The target is a protein of the bacterial type VI secretion system. Its binding site consists of a helix, a neighbouring strand and the loops around them.

The target's sequence is: MANALVDYFLQIDGVEGESTDQQYPGLIQIQSWQWAEENSGRWGFGSGGGAGKVEMKDFEFRMVSNKASPKLFLMCATGEHIQNAKLICRKSGKGQQEFLTISFASGLVSSFRTLGNMPISQLGHASGEVDGVLPTDQIRINFAQIEFEYREQRNDGTMGAVIKAGYDLKQNAPI

The starting design is a 75-residue minibinder: GGREKSEIEIEAKSAEVFKLWIKLVEEMLKDFKDELSPELRKALKKFLKELKEAEKRFLKTGEEATFRLEFEHEE

Backbone model:
């Protein structure tokens, strides 16, 4: 993966991935993720003061299909409880510093999709052999609690301030 | 306590993806035996049958497939 600026690793209790990274062996290496809170004009986490629509946002991520895929499929099908998960965002290349981690607690895999759209040769990809035949999985997980930890990296290579914030999504309140 | 729903969607648009999912479902039935309720095992066997039938149609005609499975859970 030439030119990648950020590595994403996901740790999910009970799920083994294929990462060979020396810092995060066995974690799930993911391509992308998103988590968003949407207010439908009245802010949707069970707003007590409005006629607003409640909308719970799942954590969504994408990965090339790997050894975690069948386990995540089965967790989606069974509703197996996820105690904890952690997303690790790390700068690639020189320095390789974690700048963001998101910790999740008490979750359920709500959606598993595999996007088998095109042969890899049609995508113009030049990476290793696993990219040649494998689809992309898109997974959504609903978690009850989220905690963010952000760490600024200064230009001189020292670590900046650490900012933490947590939220209980079921109670719509800070932790 | 409430009832949670989850969904699975598998798009198969190449022979390789059909082969992958057939293999993965066969491995689930074999290697995750203790994690399968009778109902889930039945659903996976049905899914496997559908995958194999759709693979045959794909190889013959190029017909792509999308599979959707839905489950309910007690929280």
């Amino acid at each position: 993966m030439a030119n990648a600026l950020v590595d994403y690793f996901l740790q999910i209790d009970g799920v083994e991935g294929e990462s060979t990274d020396q810092q995060y062996p066995g974690l799930i290496q993911i391509q992308s993720w998103q988590w968003a809170e949407e207010n439908s004009g009245r802010w949707g986490f069970g707003s007590g003061g409005g006629a607003g629509k409640v909308e719970m946002k799942d954590f969504e991520f994408r990965m090339v299909s790997n050894k975690a895929s069948p386990k995540l499929f089965l967790m989606c099908a069974t509703g197996e409880h996820i105690q904890n998960a952690k997303l690790i965002c790390r700068k690639s290349g020189k320095g390789q510093q974690e700048f963001l981690t998101i910790s999740f607690a008490s979750g359920l895999v709500s959606s598993f999709r595999t996007l088998g759209n095109m042969p890899i040769s049609q995508l113009g990809h030049a990476s290793g052999e696993v990219d040649g035949v494998l689809p992309t999985d898109q997974i959504r997980i609903n978690f009850a609690q989220i905690e963010f930890e952000y760490r600024e990296q200064r230009n001189d290579g020292t670590m900046g301030a650490v900012i933490k914030a947590g939220y209980d999504l079921k109670q719509n309140a800070p932790i | 306590g409430g009832r949670e729903k989850s969904e699975i969607e598998i798009e198969a648009k190449s022979a390789e993806v059909f082969k992958l999912w057939i293999k993965l479902v066969e491995e689930m039935l074999k290697d995750f035996k203790d994690e399968l309720s009778p109902e889930l095992r039945k659903a996976l066997k049905k899914f496997l049958k559908e995958l194999k039938e759709a693979e045959k149609r794909f190889l013959k005609t190029g017909e792509e497939a999308t599979f959707r499975l839905e489950f309910e859970h007690e929280e």

The binder's first strand pairs with the target's strand from Ser110 to Thr114, while its helices cover the target's helix around Pro70, Phe73, Leu74 and Ala77. All structures and binding changes here are computed predictions, not observations. Each variant is built on the running best, initially the starting design.

If p.Trp21Ser/p.Leu24Ser were adopted, would it be worth keeping? In the binder's first helix, Trp21 rests against the target's Phe73, Phe112 and Thr114, and Leu24 against its Pro70.

No, predicted binding declines. Ser24 still reaches Pro70, but Ser21 has no lasting contact, and binder Ile10 loses target Phe112. Two small polar side chains probably cover this hydrophobic surface poorly.

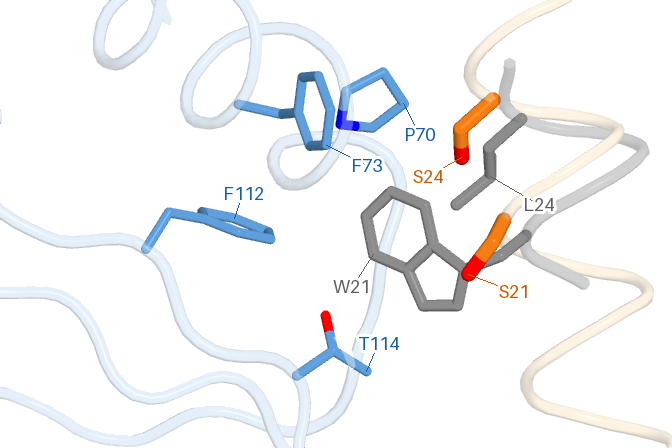
The p.Trp21Ser/p.Leu24Ser sites, old side chains in gray and new in orange, with target Pro70, Phe73, Phe112 and Thr114 in blue. These views use one predicted model apiece and draw its polar contacts as dashes; the text goes by what most predictions agree on, which may be fewer bonds.

Does p.Ala15Leu/p.Leu24Ser make this binder stickier? Ala15, also in the first helix, has no stable target contact, while Leu24 touches target Pro70.

Yes, it is predicted to be stickier, and it becomes the running best. Leu15 stays clear of the target and Ser24 retains Pro70. Binder Trp21 gains target Pro70 and binder Leu40 gains target Thr78, though other contacts lapse, including binder Glu35's salt bridge to target Lys71. The helices may settle more favorably, but neither substitution can be credited alone.

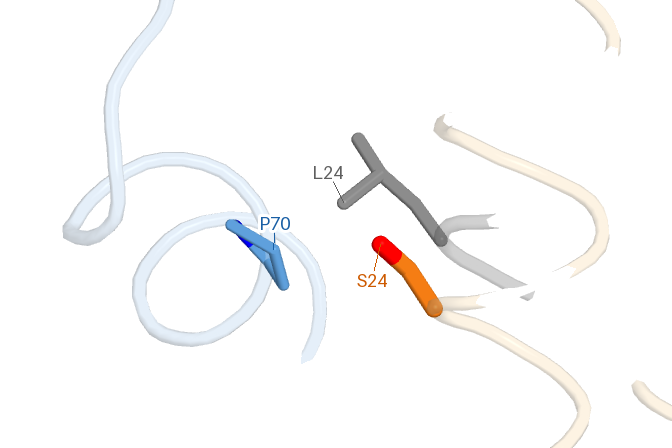
The p.Leu24Ser substitution beside target Pro70.

What is the call on p.Glu4Gly/p.Ile10Met: keep, cut, or indifferent? On the binder's first strand, Glu4 meets target Leu108, and Ile10 now sits against target Phe73, Phe112 and Thr114.

Cut; modelled binding worsens. Gly4 loses Leu108, and Met10 holds only Phe73. Glycine may loosen the strand, and flexible methionine may fill the space less snugly than branched isoleucine.

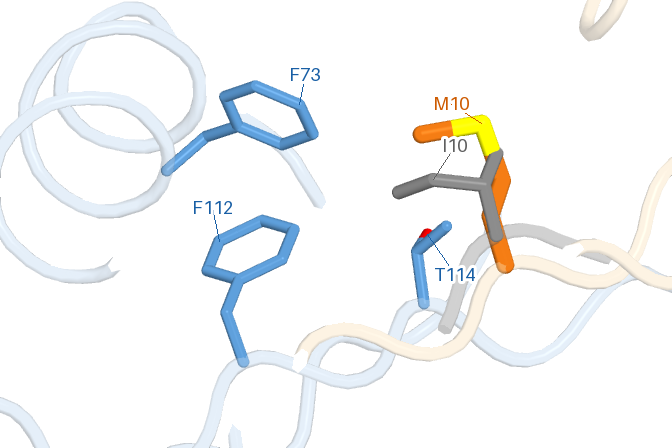
The p.Ile10Met substitution with target Phe73, Phe112 and Thr114.

What does p.Glu7Thr/p.Ile10Leu do to the strength of the complex? Binder Glu7 makes backbone hydrogen bonds with target Ser110 and Phe112 and leans on Ser111 between them. Binder Ile10 covers target Phe73, Phe112 and Thr114.

It weakens the predicted complex. Thr7 preserves the backbone bonds but loses Ser111, Leu10 loses Phe112, and binder Met28 slips off target Leu74. Both replacements for Ile10 give up Phe112, suggesting that shape matters there, although neither is tested alone.

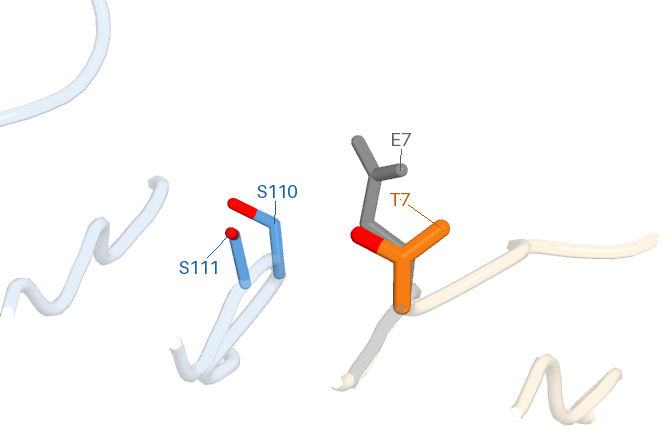
The p.Glu7Thr substitution with target Ser110 and Ser111.

Does p.Leu40Lys/p.His73Asp reduce how well the binder holds on? Leu40, in its second helix, touches target Ala77 and Thr78. His73, on its second strand, hydrogen-bonds to the target's Cys76 backbone and contacts target Thr78, Gly79 and Leu108.

Yes, the predicted hold is greatly reduced. No reliable bound arrangement emerges, so the new contacts cannot be read. A plausible cause is the cost of drawing two charged groups out of water against an uncharged patch.

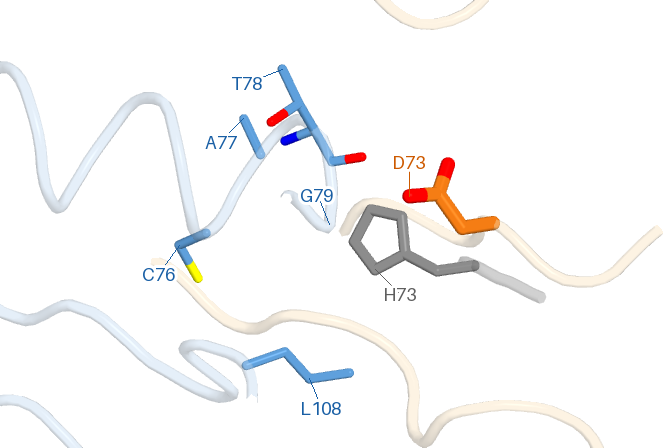
The p.His73Asp substitution with target Cys76, Thr78, Gly79 and Leu108.

Would p.Glu9Gln/p.Leu36Met be worth adopting? Binder Glu9 pairs through its backbone with target Phe112 and Thr114 and forms a salt bridge with target Arg113. Leu36, in a binder loop, only grazes target Leu74 and Thr78.

Not especially; computed binding barely changes, and the running best stands. Gln9 loses the salt bridge but keeps the backbone bonds and still lies against Arg113, while Met36 brushes Leu74. The charge at binder position 9 therefore looks dispensable.

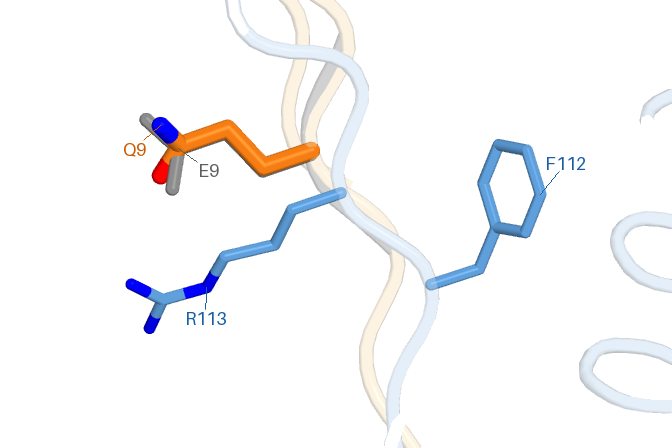
The p.Glu9Gln substitution with target Phe112 and Arg113.

Is the binder stickier with p.Glu9Ile/p.Glu16Ala? Its Glu9 is salt-bridged to target Arg113, and its Glu16, in the first helix, just skims target Leu134.

Yes, it is stickier in the prediction, and both substitutions join the running best. Ile9 maintains the strand pairing and contact with Arg113, and Ala16 grazes target Val133. Binder Glu11 now forms a salt bridge with Arg113, and binder Trp21 gains a hydrogen bond to target Thr114. Isoleucine's preference for strands may steady the pairing, and alanine's for helices may also help; their shares cannot be separated.

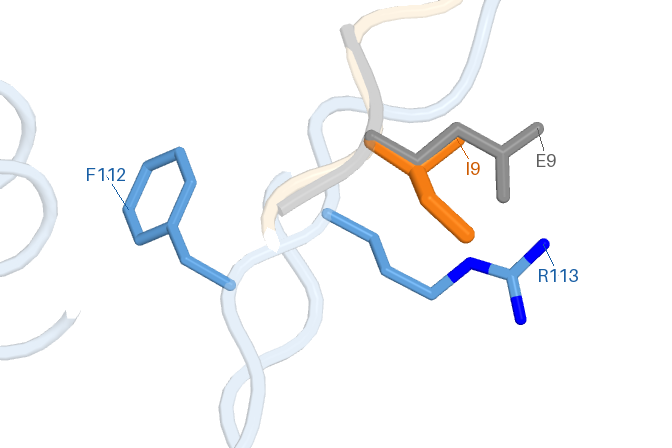
The p.Glu9Ile substitution with target Phe112 and Arg113.

Keep, cut, or indifferent: which fits p.Ile8Tyr/p.Ala16Val? Ile8, on the binder's first strand, nestles among target Phe73, Cys76, Ala77 and Phe112, whereas Ala16 scarcely reaches target Val133.

Cut; predicted binding worsens sharply. The binder can no longer be placed on the target with confidence. Tyrosine is probably too bulky for the space between the target's helix and strand, though valine, a poorer helix former than alanine, may contribute.

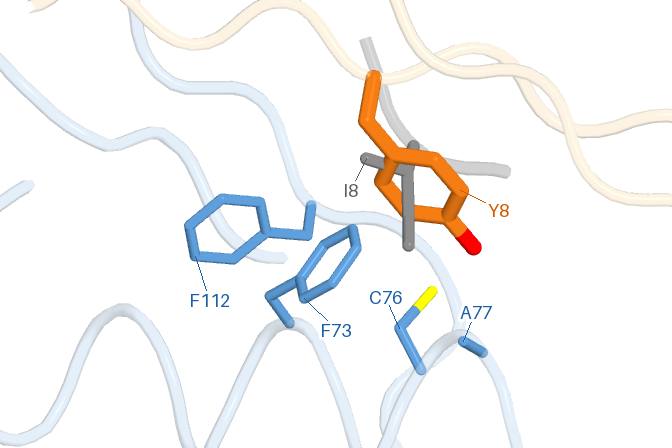
The p.Ile8Tyr substitution with target Phe73, Cys76, Ala77 and Phe112.

How does p.Glu4Val/p.His73Phe affect the strength of the complex? Binder Glu4 touches target Leu108, and binder His73 lies over target Thr78 and Gly79 while hydrogen-bonding to the target's Cys76 backbone.

Nothing notable is predicted, so the running best is unchanged. Val4 still meets Leu108, and the phenylalanine covers Thr78 and Gly79 without the hydrogen bond. That bond seems inessential when a ring remains, unless valine offsets its loss.

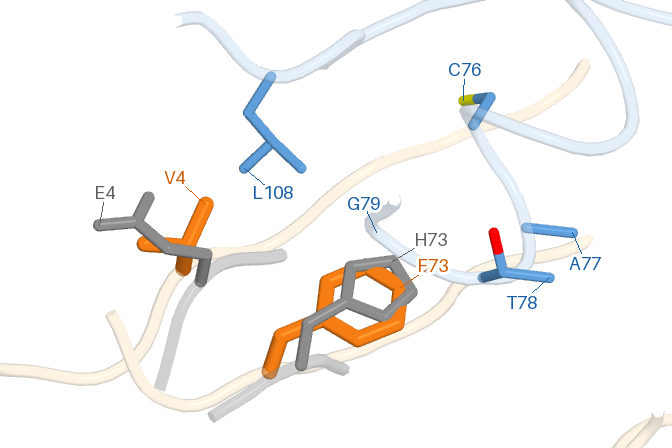
The p.Glu4Val/p.His73Phe sites with target Cys76, Thr78, Gly79 and Leu108.

Does p.Leu20Thr/p.His73Phe loosen the binder's hold? Leu20, in its first helix, lightly touches target Ser65 and Pro135, and its His73 engages target Cys76, Thr78 and Gly79.

Yes, the modelled hold is reduced. Thr20 settles on Pro135 and the new ring again lacks the hydrogen bond. Despite some gains elsewhere, the first strand frays: binder Glu4 loses target Leu108, and binder Ser6 and Glu7 lose target Ser110. Since p.His73Phe is tolerated in the previous variant, suspicion falls on threonine, a weak helix former, or on the combination.

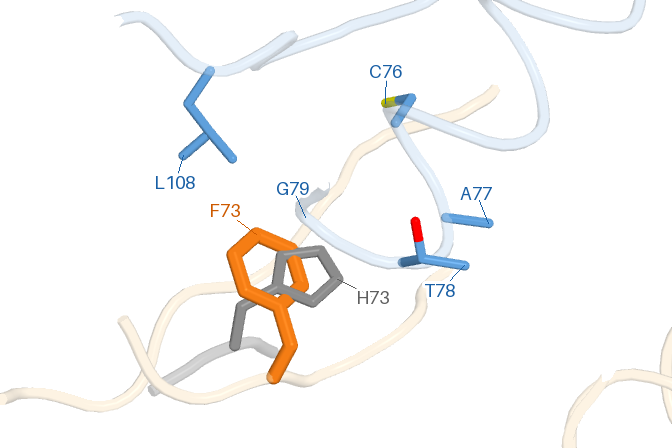
The p.His73Phe substitution with target Cys76, Thr78, Gly79 and Leu108.

If p.Ser6Thr/p.Met28Val were adopted, would it deserve to stay? Ser6, on the binder's first strand, hydrogen-bonds to the target's Cys76 backbone and touches target Ser110. Met28, in the binder's first helix, spans target Pro70, Phe73 and Leu74.

No, binding is expected to decline. Thr6 keeps its bond and adds packing against target Cys76 and Leu108, but Val28 reaches only Leu74, and binder Ile10 also loses target Phe73. Thinner coverage of that ring likely outweighs the gains.

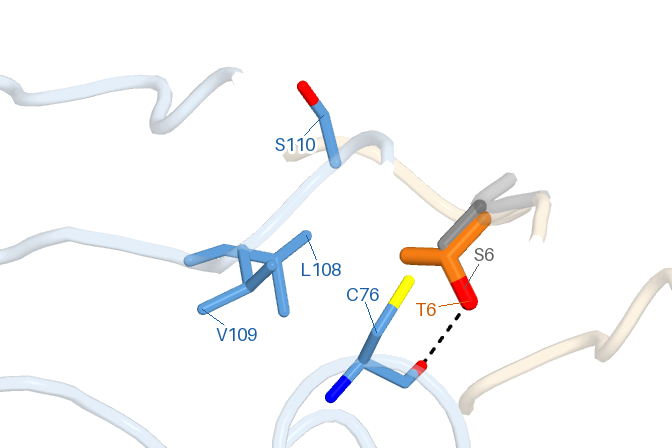
The p.Ser6Thr substitution with target Cys76, Leu108, Val109 and Ser110.

Does p.Glu35Leu/p.Ala43Ile make the binder stickier? Neither Glu35, in one of its loops, nor Ala43, in its second helix, has a persistent target contact in the running best.

No, it is predicted to be about equally sticky and is not carried forward. Neither new residue engages the target, so the added hydrophobic surface presumably contributes nothing to the interface.

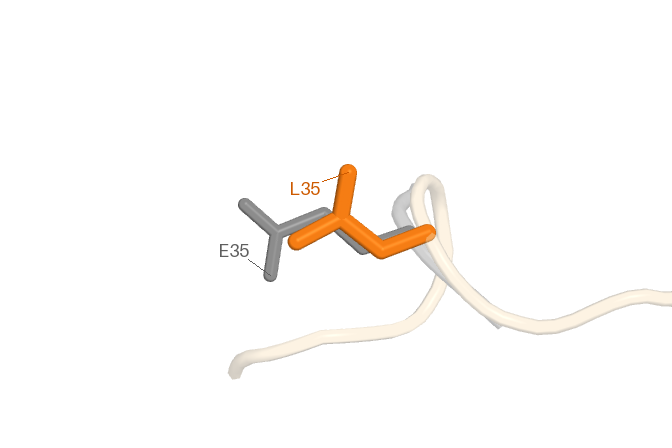
The p.Glu35Leu substitution, with no target residue near enough to draw.

Should p.Ser14Asn/p.Met28Ile be kept, cut, or met with indifference? Ser14 sits in a binder loop without a regular target partner, and binder Met28 covers target Pro70, Phe73 and Leu74.

Indifference; computed binding is flat, and the running best stays. Asn14 brushes target Asn117, while Ile28 loses Pro70 but retains Phe73 and Leu74. Binder Ile10 again loses target Phe73. Isoleucine at position 28 reaches that ring where valine does not, which may explain the different outcomes, although the accompanying substitutions differ too.

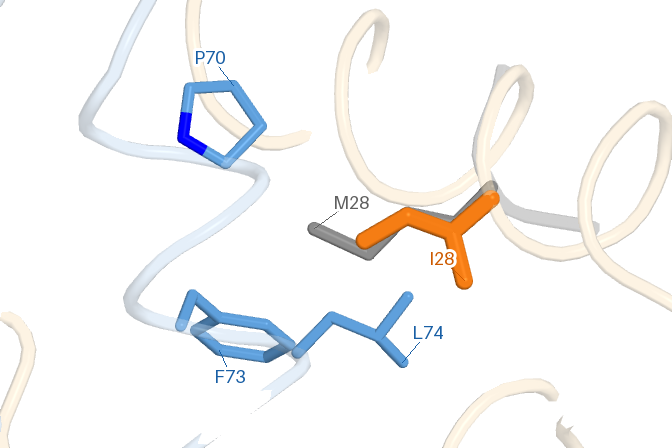
The p.Met28Ile substitution with target Pro70, Phe73 and Leu74.

What does p.Ala16Pro/p.Phe71Asn do to the complex? Binder Ala16 grazes target Val133, and Phe71, on the binder's second strand, rests on target Ala77.

It weakens the modelled complex greatly. Pro16 skims target Val130, and Asn71 hydrogen-bonds to the Ala77 backbone. The salt bridge to target Arg113 shifts from binder Glu11 to Glu7. Proline may distort the helix, and a small polar residue is probably a poor replacement for aromatic packing; either could dominate.

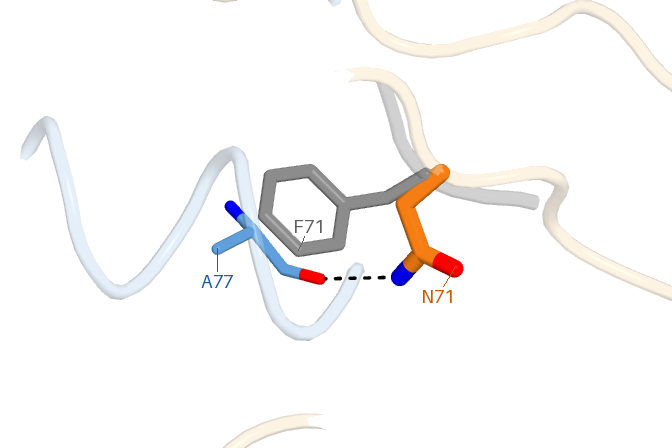
The p.Phe71Asn substitution beside target Ala77.

Might p.Ala16Asn/p.Glu75Asp reduce the binder's hold? Its Ala16 has only glancing contact with target Val133, and Glu75, at the end of its chain, has no stable target contact.

No, the predicted hold is essentially unaffected, and the running best is retained. Asn16 hydrogen-bonds to target Asn117 and the Val133 backbone, while Asp75 remains free. The new bonds may simply replace bonds to water, bringing little net gain.

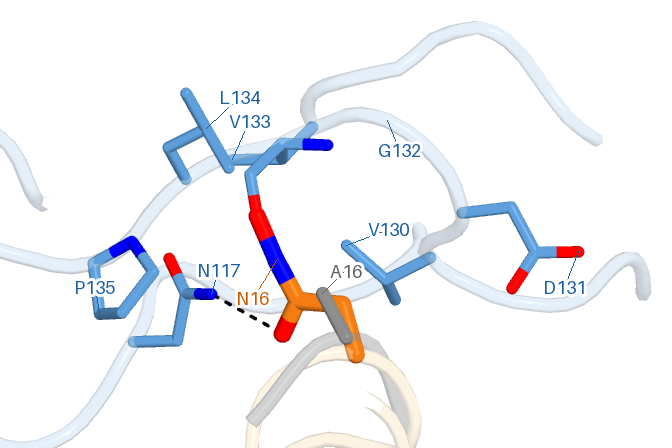
The p.Ala16Asn substitution with target Asn117 and Val130 through Pro135.

Would p.Glu7Lys/p.Phe71Tyr be worth keeping? Binder Glu7 pairs with the backbone of target Ser110 and Phe112 and touches target Ser111, while binder Phe71 contacts target Ala77.

No, predicted binding declines steeply. Tyr71 still meets Ala77, but Lys7 retains only the backbone pairing with Phe112. Binder Glu4, Ser6 and Ile10 lose target Leu108, Ser110 and Phe73, respectively. Lysine may be repelled by nearby target Arg113, and tyrosine's hydroxyl may be awkward to bury.

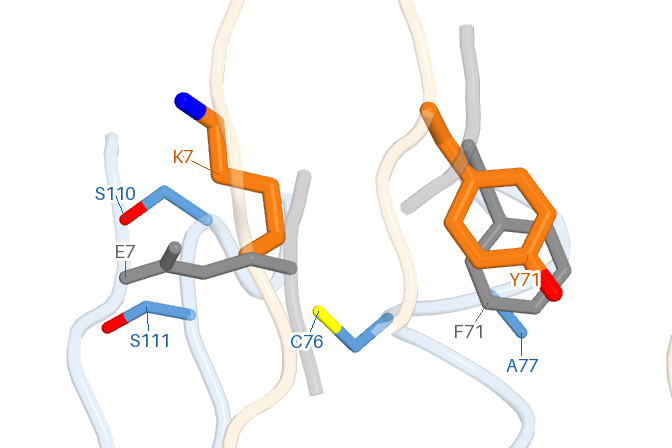
The p.Glu7Lys/p.Phe71Tyr sites with target Cys76, Ala77, Ser110 and Ser111.

The best design overall carries p.Glu9Ile/p.Ala15Leu/p.Glu16Ala/p.Leu24Ser. It is predicted to bind far better than the start, with a confidently modelled interface.

Its sequence is: GGREKSEIIIEAKSLAVFKLWIKSVEEMLKDFKDELSPELRKALKKFLKELKEAEKRFLKTGEEATFRLEFEHEE

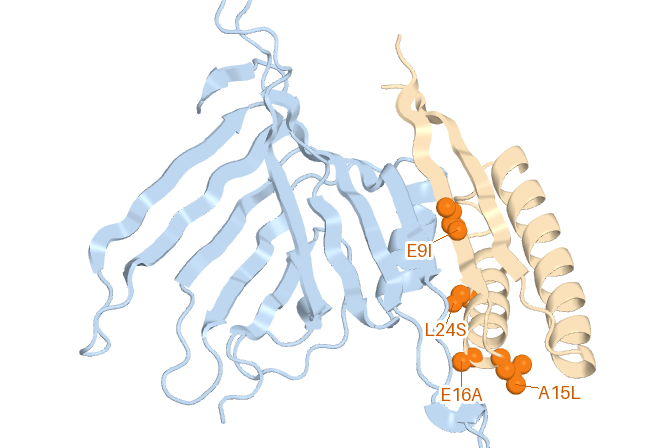
The whole final complex, with the target pale blue, the binder pale orange and side chains that differ from the start as orange spheres.

The predictions favor a binder whose strand pairs with target Ser110 to Thr114 and whose well-fitted hydrophobic side chains surround target Phe73 and Phe112. Because substitutions come in pairs, preferences at single positions remain inferences. On the binder, they point to isoleucine at 8 and 10, tryptophan at 21, and a residue at 28 long enough to reach the target's Phe73. Binder Leu40 and Phe71 suit the patch around target Ala77, with histidine or phenylalanine at binder position 73. Binder position 9 can be hydrophobic while Glu11 partners target Arg113, and small residues serve at binder positions 16 and 24.

The predictions disfavor variants that put bulk at binder position 8, charge at 40 and 73, lysine at 7, proline at 16, threonine at 20 or polar groups at 71. They show little reward for extra hydrogen bonds at the rim or for hydrophobic residues that never reach the target.